Designing a nanobody against the PRD domain of GlcT

The target is the PRD domain of protein GlcT from Staphylococcus epidermidis.

Target sequence: LGEDHVVQAVIESVNIINESGLITDDKNLVVALTDHIIYAYKRLKQHQMITNPFVIETKHLYSNAYNVARKVIDKLNKTLDVHFPEDEIGFIALHIASNSEKLSIH

Starting nanobody, numbered sequentially along the chain: EVQLVESGGGVVQPGGSLRLSCAASGFTLRDYWTYWYRQAAGIERELIASILLADLTLYVDSVKGRFTISRDNSENTMYLQMNSLRAEDTGLYYCAKARGGGFGAFDLKEDADYWGQGTLVTVSS

Predicted starting complex, target first:
Amino acid sequence: LGEDHVVQAVIESVNIINESGLITDDKNLVVALTDHIIYAYKRLKQHQMITNPFVIETKHLYSNAYNVARKVIDKLNKTLDVHFPEDEIGFIALHIASNSEKLSIH
Amino acid sequence: EVQLVESGGGVVQPGGSLRLSCAASGFTLRDYWTYWYRQAAGIERELIASILLADLTLYVDSVKGRFTISRDNSENTMYLQMNSLRAEDTGLYYCAKARGGGFGAFDLKEDADYWGQGTLVTVSS
Repeated sequence: LGEDHVVQAVIESVNIINESGLITDDKNLVVALTDHIIYAYKRLKQHQMITNPFVIETKHLYSNAYNVARKVIDKLNKTLDVHFPEDEIGFIALHIASNSEKLSIH
Repeated sequence: EVQLVESGGGVVQPGGSLRLSCAASGFTLRDYWTYWYRQAAGIERELIASILLADLTLYVDSVKGRFTISRDNSENTMYLQMNSLRAEDTGLYYCAKARGGGFGAFDLKEDADYWGQGTLVTVSS
């Protein structure tokens, strides 16, 4: 895997998130997402299992962020030619939710 | 130097309450995702609660409705209010700080600034 593919994946993810309108200042998000995508890719290539104990709650409480995270993961799968598990959708959603002042619990 | 110091553990009867504190130094709590974990004897640490940026809170099912995580930014301290305690809540309780942004991207050993020996909670009749 070339580093260019990872950089492309991060850029695409940030663009999807910015187009959603959920984030008004993405500086912290870009840093956190870059780090997260790199490690998530490494976990997947090393066949490492990871669980997100908050997936169900995240879907319920932060459904807008979860839906955007699904689009991000769909794009990452295509760009990196992989298949991330649903637990990673949950993690991306938490990054989005924690950087948004506009998200509703409802 | 980054430090997290847990306190407030003790012995309590089933149904009782305890409030744990996590005093942070060397960084500002509200700038990071922060967590409470617990570890019963012979079991790996389990994540039980998190407070994210913008004070978003999440709990695992086993503690939801009984435990409340909160943060006092003026004292740079995180709290875990534990109510309706049960014997299965017995264990060492640790607080942790995410380095780059999340659960599961990193566990405590790979990402979080993990400190201290924890604070012991014993629930017994």

All structures and changes in binding described here are computed, and none has been checked by experiment.

The first design changes binder Leu56 to Met in CDR2. The starting nanobody cannot be placed reliably on the target, so the leucine has no assignable partners. As a result of the substitution, predicted affinity holds. The placement remains uncertain with methionine, and the starting sequence stays as the current lead.

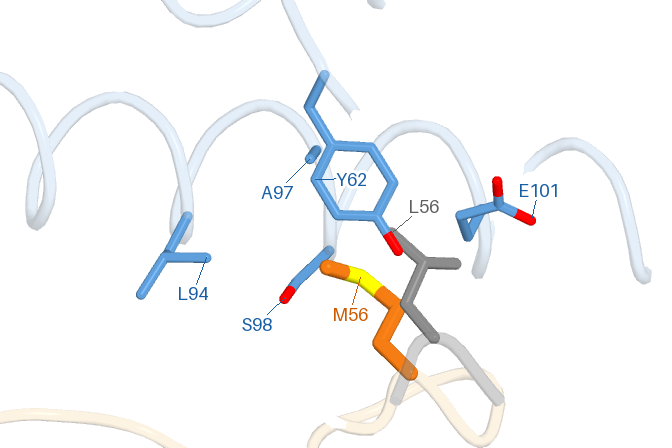
Binder Leu56 to Met, with the old side chain in gray, the new one in orange and target residues, including Tyr62, Leu94 and Ala97, in blue. Dashes in these pictures mark polar contacts in a single prediction; the text goes by what most predictions agree on, which may be fewer bonds.

The next design pairs Ser50 to His in CDR2 with Gly104 to Ile in CDR3, again with no dependable contacts to start from. Given these substitutions, predicted binding drops. Both add bulk where there was little, but without a trustworthy complex we cannot tell which is responsible, or why.

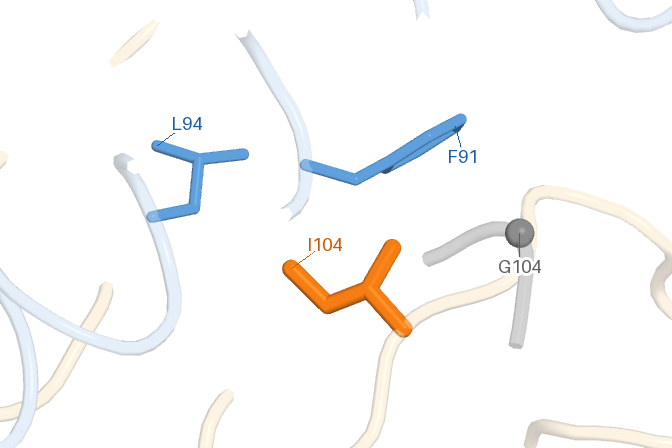
Binder Gly104 to Ile near target Phe91 and Leu94, with the old binder overlaid on the new pose.

Gly104 to Ile is then combined with Trp33 to Gln in CDR1, where the tryptophan's partners are equally undefined. The story with this variant is that it is predicted to bind about as well as the current lead. It still finds no settled orientation, and neither substitution is kept.

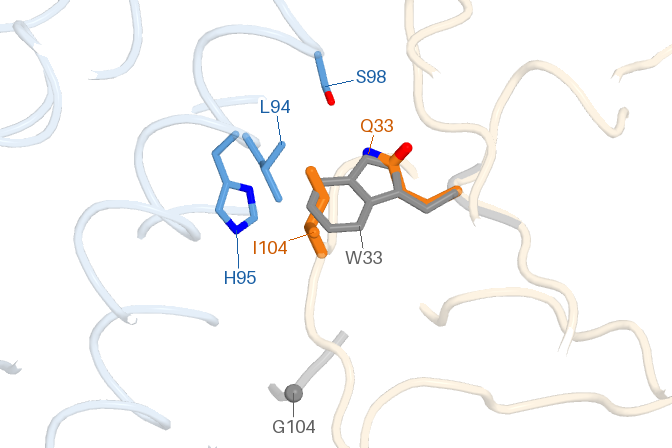
Binder Gly104 to Ile and Trp33 to Gln near target Leu94, His95 and Ser98, with the old binder overlaid on the new pose.

Another design changes only Thr57 to Ala, removing a hydroxyl and a methyl group of unknown role from CDR2. In sum, the prediction is a neutral change. The complex is still too uncertain to interpret, and the threonine stays.

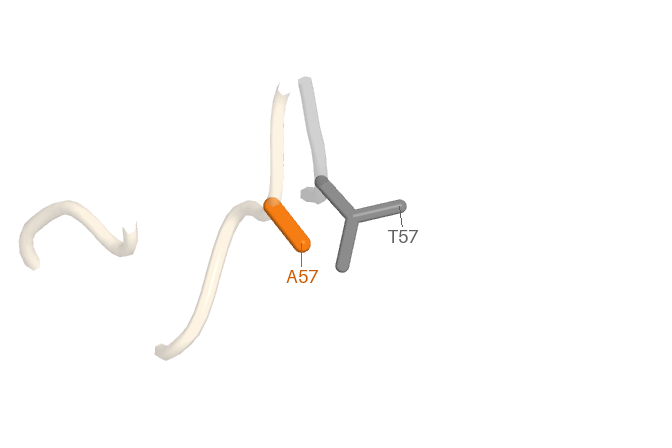
Binder Thr57 to Ala, with no target residue close enough to show.

Leu53 to Ser in CDR2 comes together with Arg99 to Tyr and Gly100 to Ile in CDR3, all at positions without established contacts. The modelled interface after these substitutions is plausibly as stable as before. A less charged, more hydrophobic CDR3 brings no clear binding mode in this combination, and the starting sequence remains the current lead.

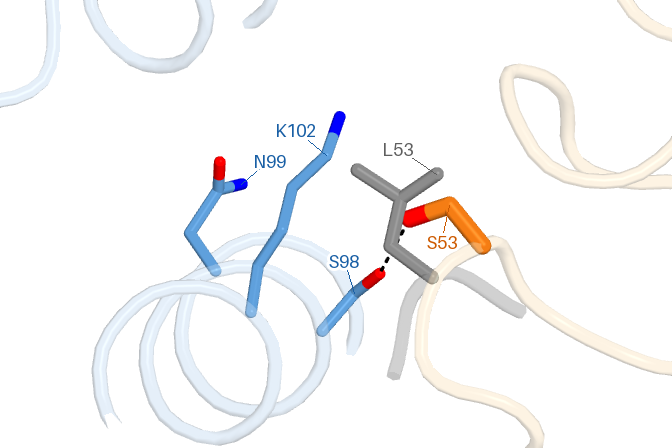
Binder Leu53 to Ser beside target Ser98, Asn99 and Lys102.

The next design alters each loop of the still unplaced nanobody: Thr34 to Met in CDR1, Ala54 to Gly in CDR2 and Leu108 to Phe in CDR3. With all three present, the binder's hold on the target is expected to tighten, and this becomes the current lead.

There is now an interface to read. Binder Phe108 lies against target Asn52, Pro53, Phe54 and Phe91, while binder Met34 and Gly54 make no consistent contact. An aromatic ring suits such a patch, since it can meet other rings edge to face and offers a flat surface to proline. That makes Phe108 the most obvious candidate for the gain, but it is not tested alone, and the other two substitutions could act through loop shape.

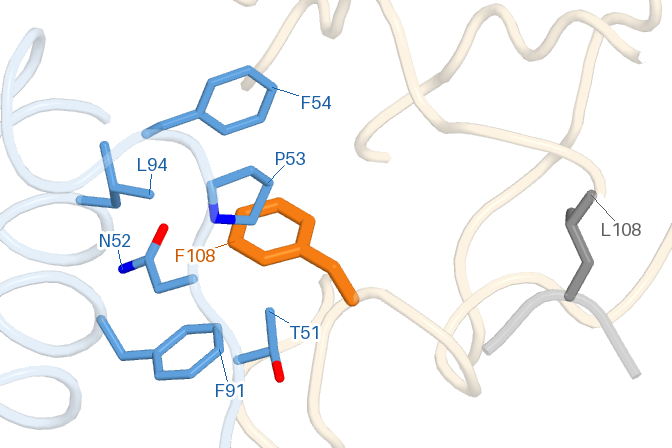
Binder Leu108 to Phe among target Asn52, Pro53, Phe54 and Phe91, with the old binder overlaid on the new pose.

On this background, Gly54 to Ser adds a small polar side chain at a binder position with no regular partner. Predicted affinity holds as a result. The serine grazes target Ala97 and Ser98, and binder Leu52 and Leu56 settle against Ser98. In CDR3, Phe103 reaches target Asn28, but Ala105 loses target Tyr39 and Arg43, and Phe108 loses target Pro53. The gains and losses may simply cancel, and the glycine is retained.

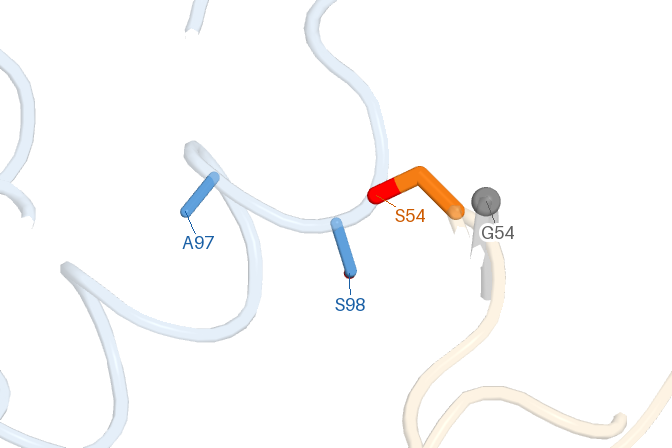
Binder Gly54 to Ser next to target Ala97 and Ser98.

Ala98 to Asp changes a residue at the base of CDR3 that makes no lasting contact with the target. Given this substitution, computed binding drops. The nanobody no longer has a reliable placement, so there are no new contacts to examine. One possibility is that the alanine faces into the nanobody, where a poorly solvated carboxylate would disturb the footing of the loop.

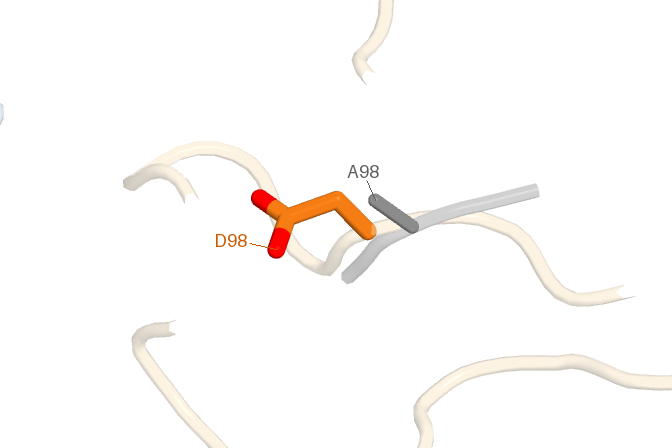
Binder Ala98 to Asp, with no target residue within drawing range.

Thr57 to Trp puts a large ring at a binder position that only brushes target Glu57 and Tyr62. This variant, as it turns out, is predicted to bind about the same. The tryptophan touches those two residues just as lightly, suggesting that its bulk points away from the interface. Elsewhere, binder Trp33 and the backbone of Leu53 gain hydrogen bonds to target Ser98, and binder Phe103 meets target Val31, while binder Phe108 loses target Asn52. The current lead is unchanged.

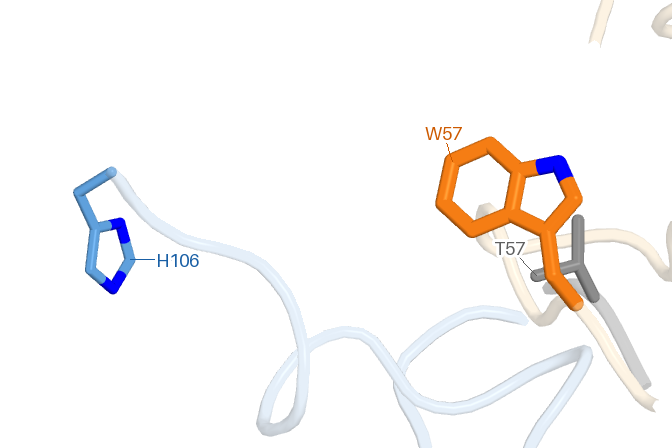
Binder Thr57 to Trp with target His106.

Asp107 to Ser removes a negative charge from a CDR3 residue resting on target Ile50. The predicted verdict is a neutral change. Serine rests on the same isoleucine, a contact that has no need of a charge. Binder Leu56 picks up target Ser98 and binder Phe103 picks up target Ala32, while binder Trp33 slips off target Leu94. The aspartate stays.

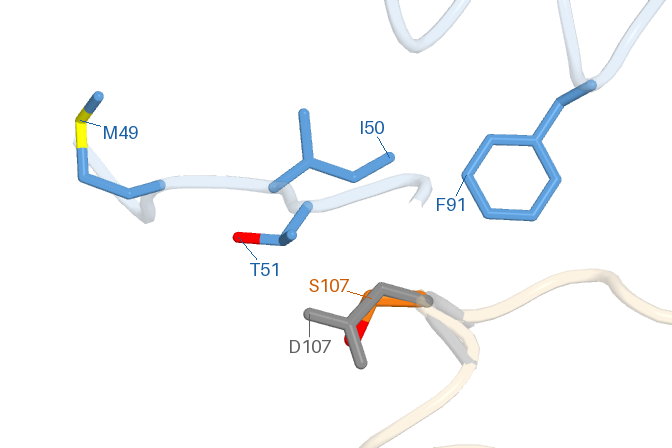
Binder Asp107 to Ser near target Met49, Ile50 and Thr51.

Two CDR2 substitutions follow, Leu53 to Pro and Leu56 to Val. The first leucine sits against target Ser98, and the second against target Tyr62 and Ala97. After these substitutions the modelled interface is plausibly more stable, and both are carried forward in the current lead.

Proline and valine keep the partners the leucines had. Binder Leu52 additionally reaches target Ser98, and binder Ala105 leaves target Tyr39, so the contacts alone hardly explain the gain. Proline restricts the backbone, and valine has fewer side-chain conformations than leucine, so the pair may give a loop that loses less freedom on binding. Their contributions cannot be separated.

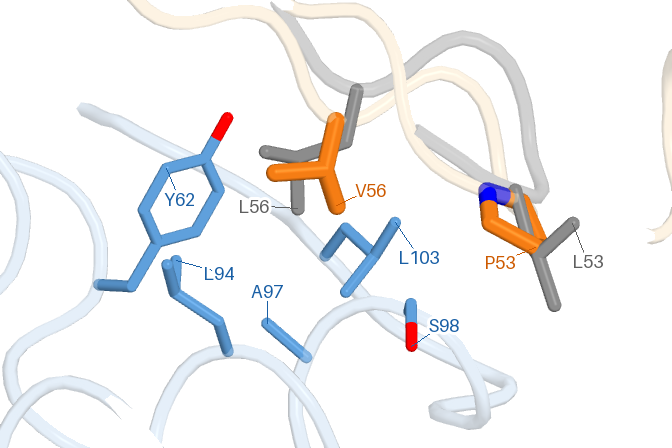
Binder Leu53 to Pro and Leu56 to Val beside target Tyr62, Ala97 and Ser98.

The next design replaces three binder aromatics: Trp33 to His, Tyr59 to His and Phe106 to His. Trp33 lies on target Leu94 and His95, Tyr59 makes a backbone hydrogen bond to target Glu57, and Phe106 skims target Thr51 and Phe91. With the three histidines present, the binder's grip is expected to hold, and they are not adopted.

His59 keeps its hydrogen bond, as one might expect of a main-chain interaction. His33 makes only glancing contact with target His95 and Ser98, but His106 now leans on target Tyr39. Binder Phe103 also reaches target Leu94, and the CDR3 backbone gains hydrogen bonds to target His95 and His36. These additions may compensate for the smaller ring at position 33.

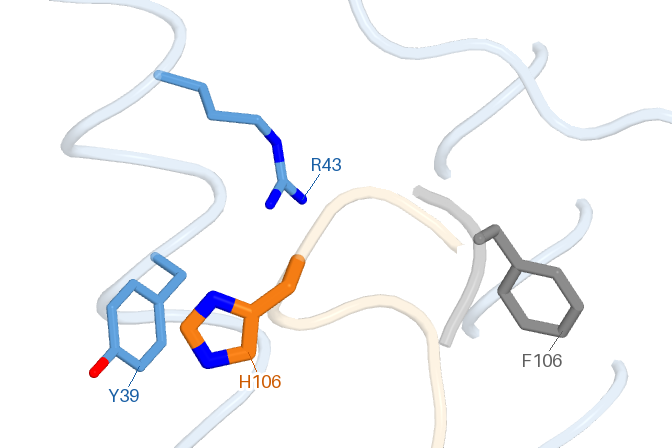
Binder Phe106 to His near target Tyr39 and Arg43, with the old binder overlaid on the new pose.

Leu52 to Val, Phe103 to Gln and Phe108 to Ile are tried together. In the current lead, Leu52 contacts target Leu94 and Ser98, Phe103 contacts target Asp35 and His36, and Phe108 contacts target Pro53. As a result of these substitutions, predicted affinity decreases.

Gln103 looks well engaged, lying along target Asp35, His36 and Tyr39 and hydrogen bonding to the backbone of the first two. However, the shorter Val52 scarcely reaches target Ser98, and Ile108 has no persistent partner. The lost hydrophobic packing probably outweighs the new polar contacts, although the blame cannot be assigned to one position.

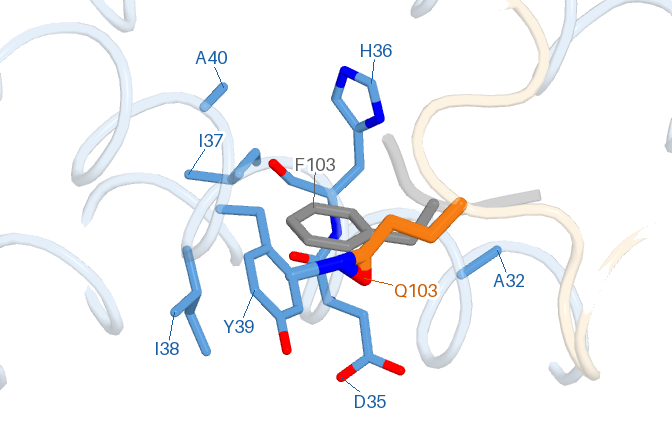
Binder Phe103 to Gln against target Asp35, His36 and Tyr39.

Another design combines Trp33 to Thr, Thr57 to Ser and Gly100 to His. Binder Trp33 covers target Leu94 and His95, whereas Thr57 only brushes target Glu57 and Tyr62, and Gly100 just reaches target Asp35. Given these changes, modelled binding drops.

Thr33 loses hold of the target, while Ser57 and His100 remain marginal. Binder Gly54 and Val56 gain contacts with target Ser104, Val56 leaves target Ala97, and binder Lys64 meets target Glu57. The missing ring at position 33 is a reasonable suspect: the histidine tolerated earlier could still reach the target, and threonine apparently cannot. Neither replacement is tested on its own.

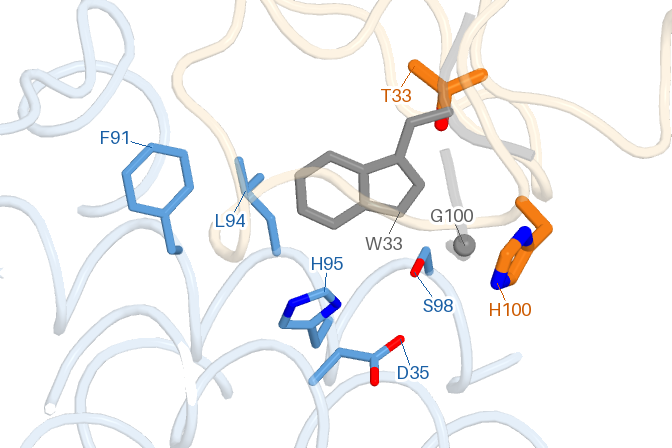
Binder Trp33 to Thr and Gly100 to His with target Asp35, Leu94 and His95.

In CDR2, Gly54 to Ala and Val56 to Ile each add one carbon. The glycine lightly touches target Ser98, and the valine rests on target Tyr62 and Ala97. The upshot for this variant is that it is predicted to bind about the same. Ile56 keeps the valine's partners, and Ala54 grazes target Ala97 and Ser98. CDR3 gains packing against target Leu94 and backbone hydrogen bonds to target His36 and Arg43, while binder Tyr59 loses its bond to target Glu57. There seems to be room for the extra carbons but little reward, and the current lead stands.

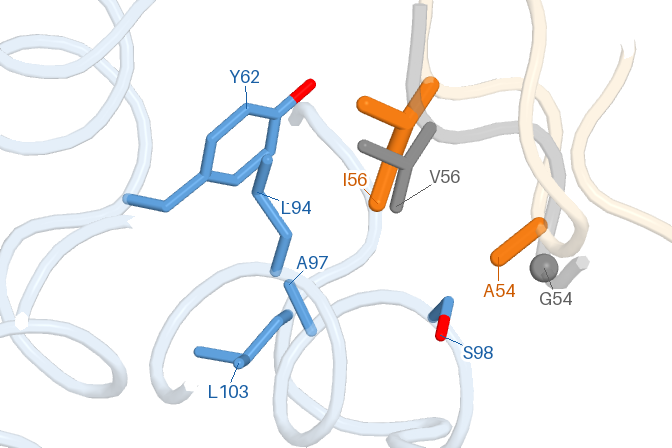
Binder Gly54 to Ala and Val56 to Ile near target Tyr62, Ala97 and Ser98.

Gly102 to Arg introduces a long, positively charged side chain at a CDR3 position with no consistent target contact. In sum, the prediction is a large improvement, and this design becomes the current lead.

The substitution is made alone, so the credit is clear, yet the arginine merely grazes target Ala32 and forms no salt bridge with the target. Its neighbours make the new contacts: binder Phe103 settles on target Asn28, and the backbone of binder Ala105 hydrogen bonds to target His36 and His95. Replacing a flexible glycine may favor a loop conformation that presents its main chain to those histidines. Whether that requires arginine in particular is untested.

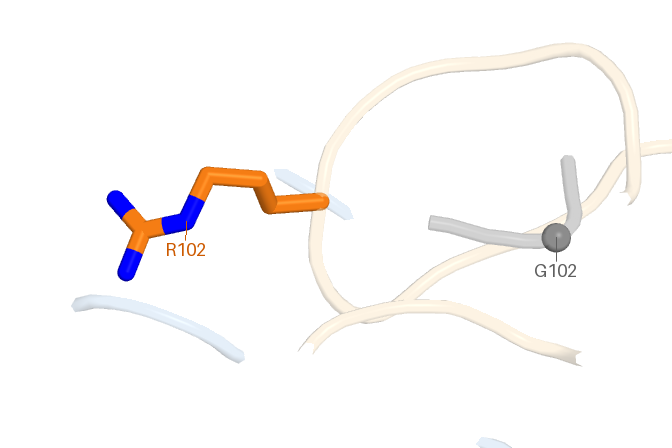
Binder Gly102 to Arg, with the old binder overlaid on the new pose and no target residue close enough to show.

Ser50 to Phe and Leu58 to Asn alter two binder residues that both touch target Phe54, with the leucine also contacting target Glu57 and Leu94. The modelled interface after these substitutions is plausibly far less stable, and they are dropped.

Phe50 reaches target Phe54 and Leu94. Asn58 stays against target Phe54 and Glu57 and hydrogen bonds to Glu57 and Thr58. The CDR2 backbone also gains bonds to target Ser98 and Tyr62. Against that, binder Trp33 loses its packing with target Leu94, and binder Leu52 and Pro53 lose theirs with target Ser98. The large ring may wedge the surfaces apart, or burying an amide in place of leucine may cost more in desolvation than its hydrogen bonds return, or both.

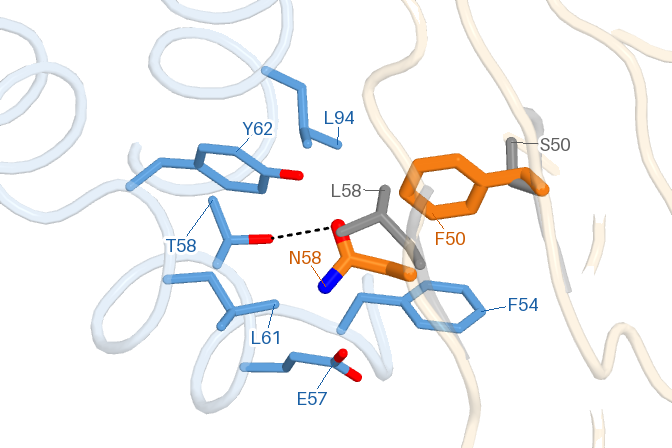
Binder Ser50 to Phe and Leu58 to Asn among target Phe54, Glu57, Thr58 and Leu94.

Phe103 to Gln and Phe106 to Val remove two rings from CDR3. Phe103 rests on target Asn28, while Phe106 now lies against target Asp35 and Tyr39 and makes a backbone hydrogen bond to target Arg43. With both substitutions present, the binder's hold is expected to loosen.

Gln103 moves to target Ala32 and His95, and Val106 keeps Tyr39 and Arg43 but not Asp35. Binder Ala105 gains packing with target Asp35 and His36 yet loses its bond to His95. Farther away, binder Thr57 gains a backbone bond to target Tyr62, while binder Leu58 and Val60 lose target Glu57 and Phe54, respectively. The rings may help seat the whole loop. Both designs containing Gln103 fare worse, but each has other substitutions too.

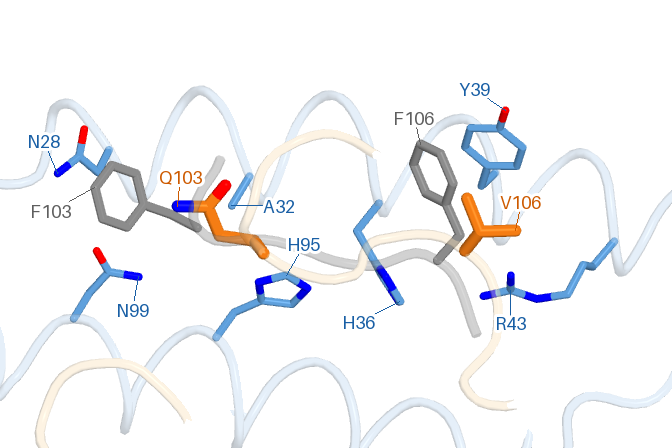
Binder Phe103 to Gln and Phe106 to Val with target Asn28, Ala32, Tyr39, Arg43 and His95.

The best design overall carries Thr34 to Met, Leu53 to Pro, Ala54 to Gly, Leu56 to Val, Gly102 to Arg and Leu108 to Phe. It is predicted to bind far better than the starting nanobody, with moderate confidence in the modelled interface.

Final sequence: EVQLVESGGGVVQPGGSLRLSCAASGFTLRDYWMYWYRQAAGIERELIASILPGDVTLYVDSVKGRFTISRDNSENTMYLQMNSLRAEDTGLYYCAKARGGRFGAFDFKEDADYWGQGTLVTVSS

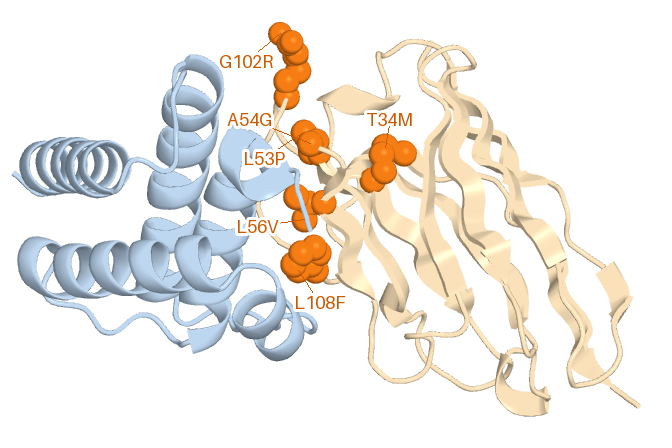
The whole final complex, with the target in pale blue, the binder in pale orange and the side chains that differ from the start as orange spheres.

The predictions favor a binder that covers the target's hydrophobic surface around Pro53, Phe54, Phe91 and Leu94. Binder Phe108 and Trp33 supply the rings, supported by Leu52, Leu58 and the framework residues Leu47 and Val60, with a small serine at position 50. Beside this patch, binder Pro53 and a branched aliphatic residue at 56 suit target Tyr62, Ala97 and Ser98.

On the more polar side, the predictions favor Arg102 over glycine, apparently for its effect on CDR3, and they favor keeping Phe103 and Phe106 along the target helix bearing Asn28, Asp35 and Tyr39. Much of the hydrogen bonding uses the binder's backbone, from Ala105 to target His36 and His95, from Phe106 to target Arg43 and, in CDR2, from Tyr59 to target Glu57. Binder Asp107 forms a salt bridge with Arg43 in the final model, though serine is tolerated there in an earlier design. Binder positions 54 and 57 also appear fairly permissive.

The predictions argue against aspartate at binder position 98, against bulk at 50 combined with a polar residue at 58, and against combinations that strip the rings from 33, 103, 106 or 108. In these models, added hydrogen bonds repeatedly fail to rescue a design that gives up hydrophobic packing.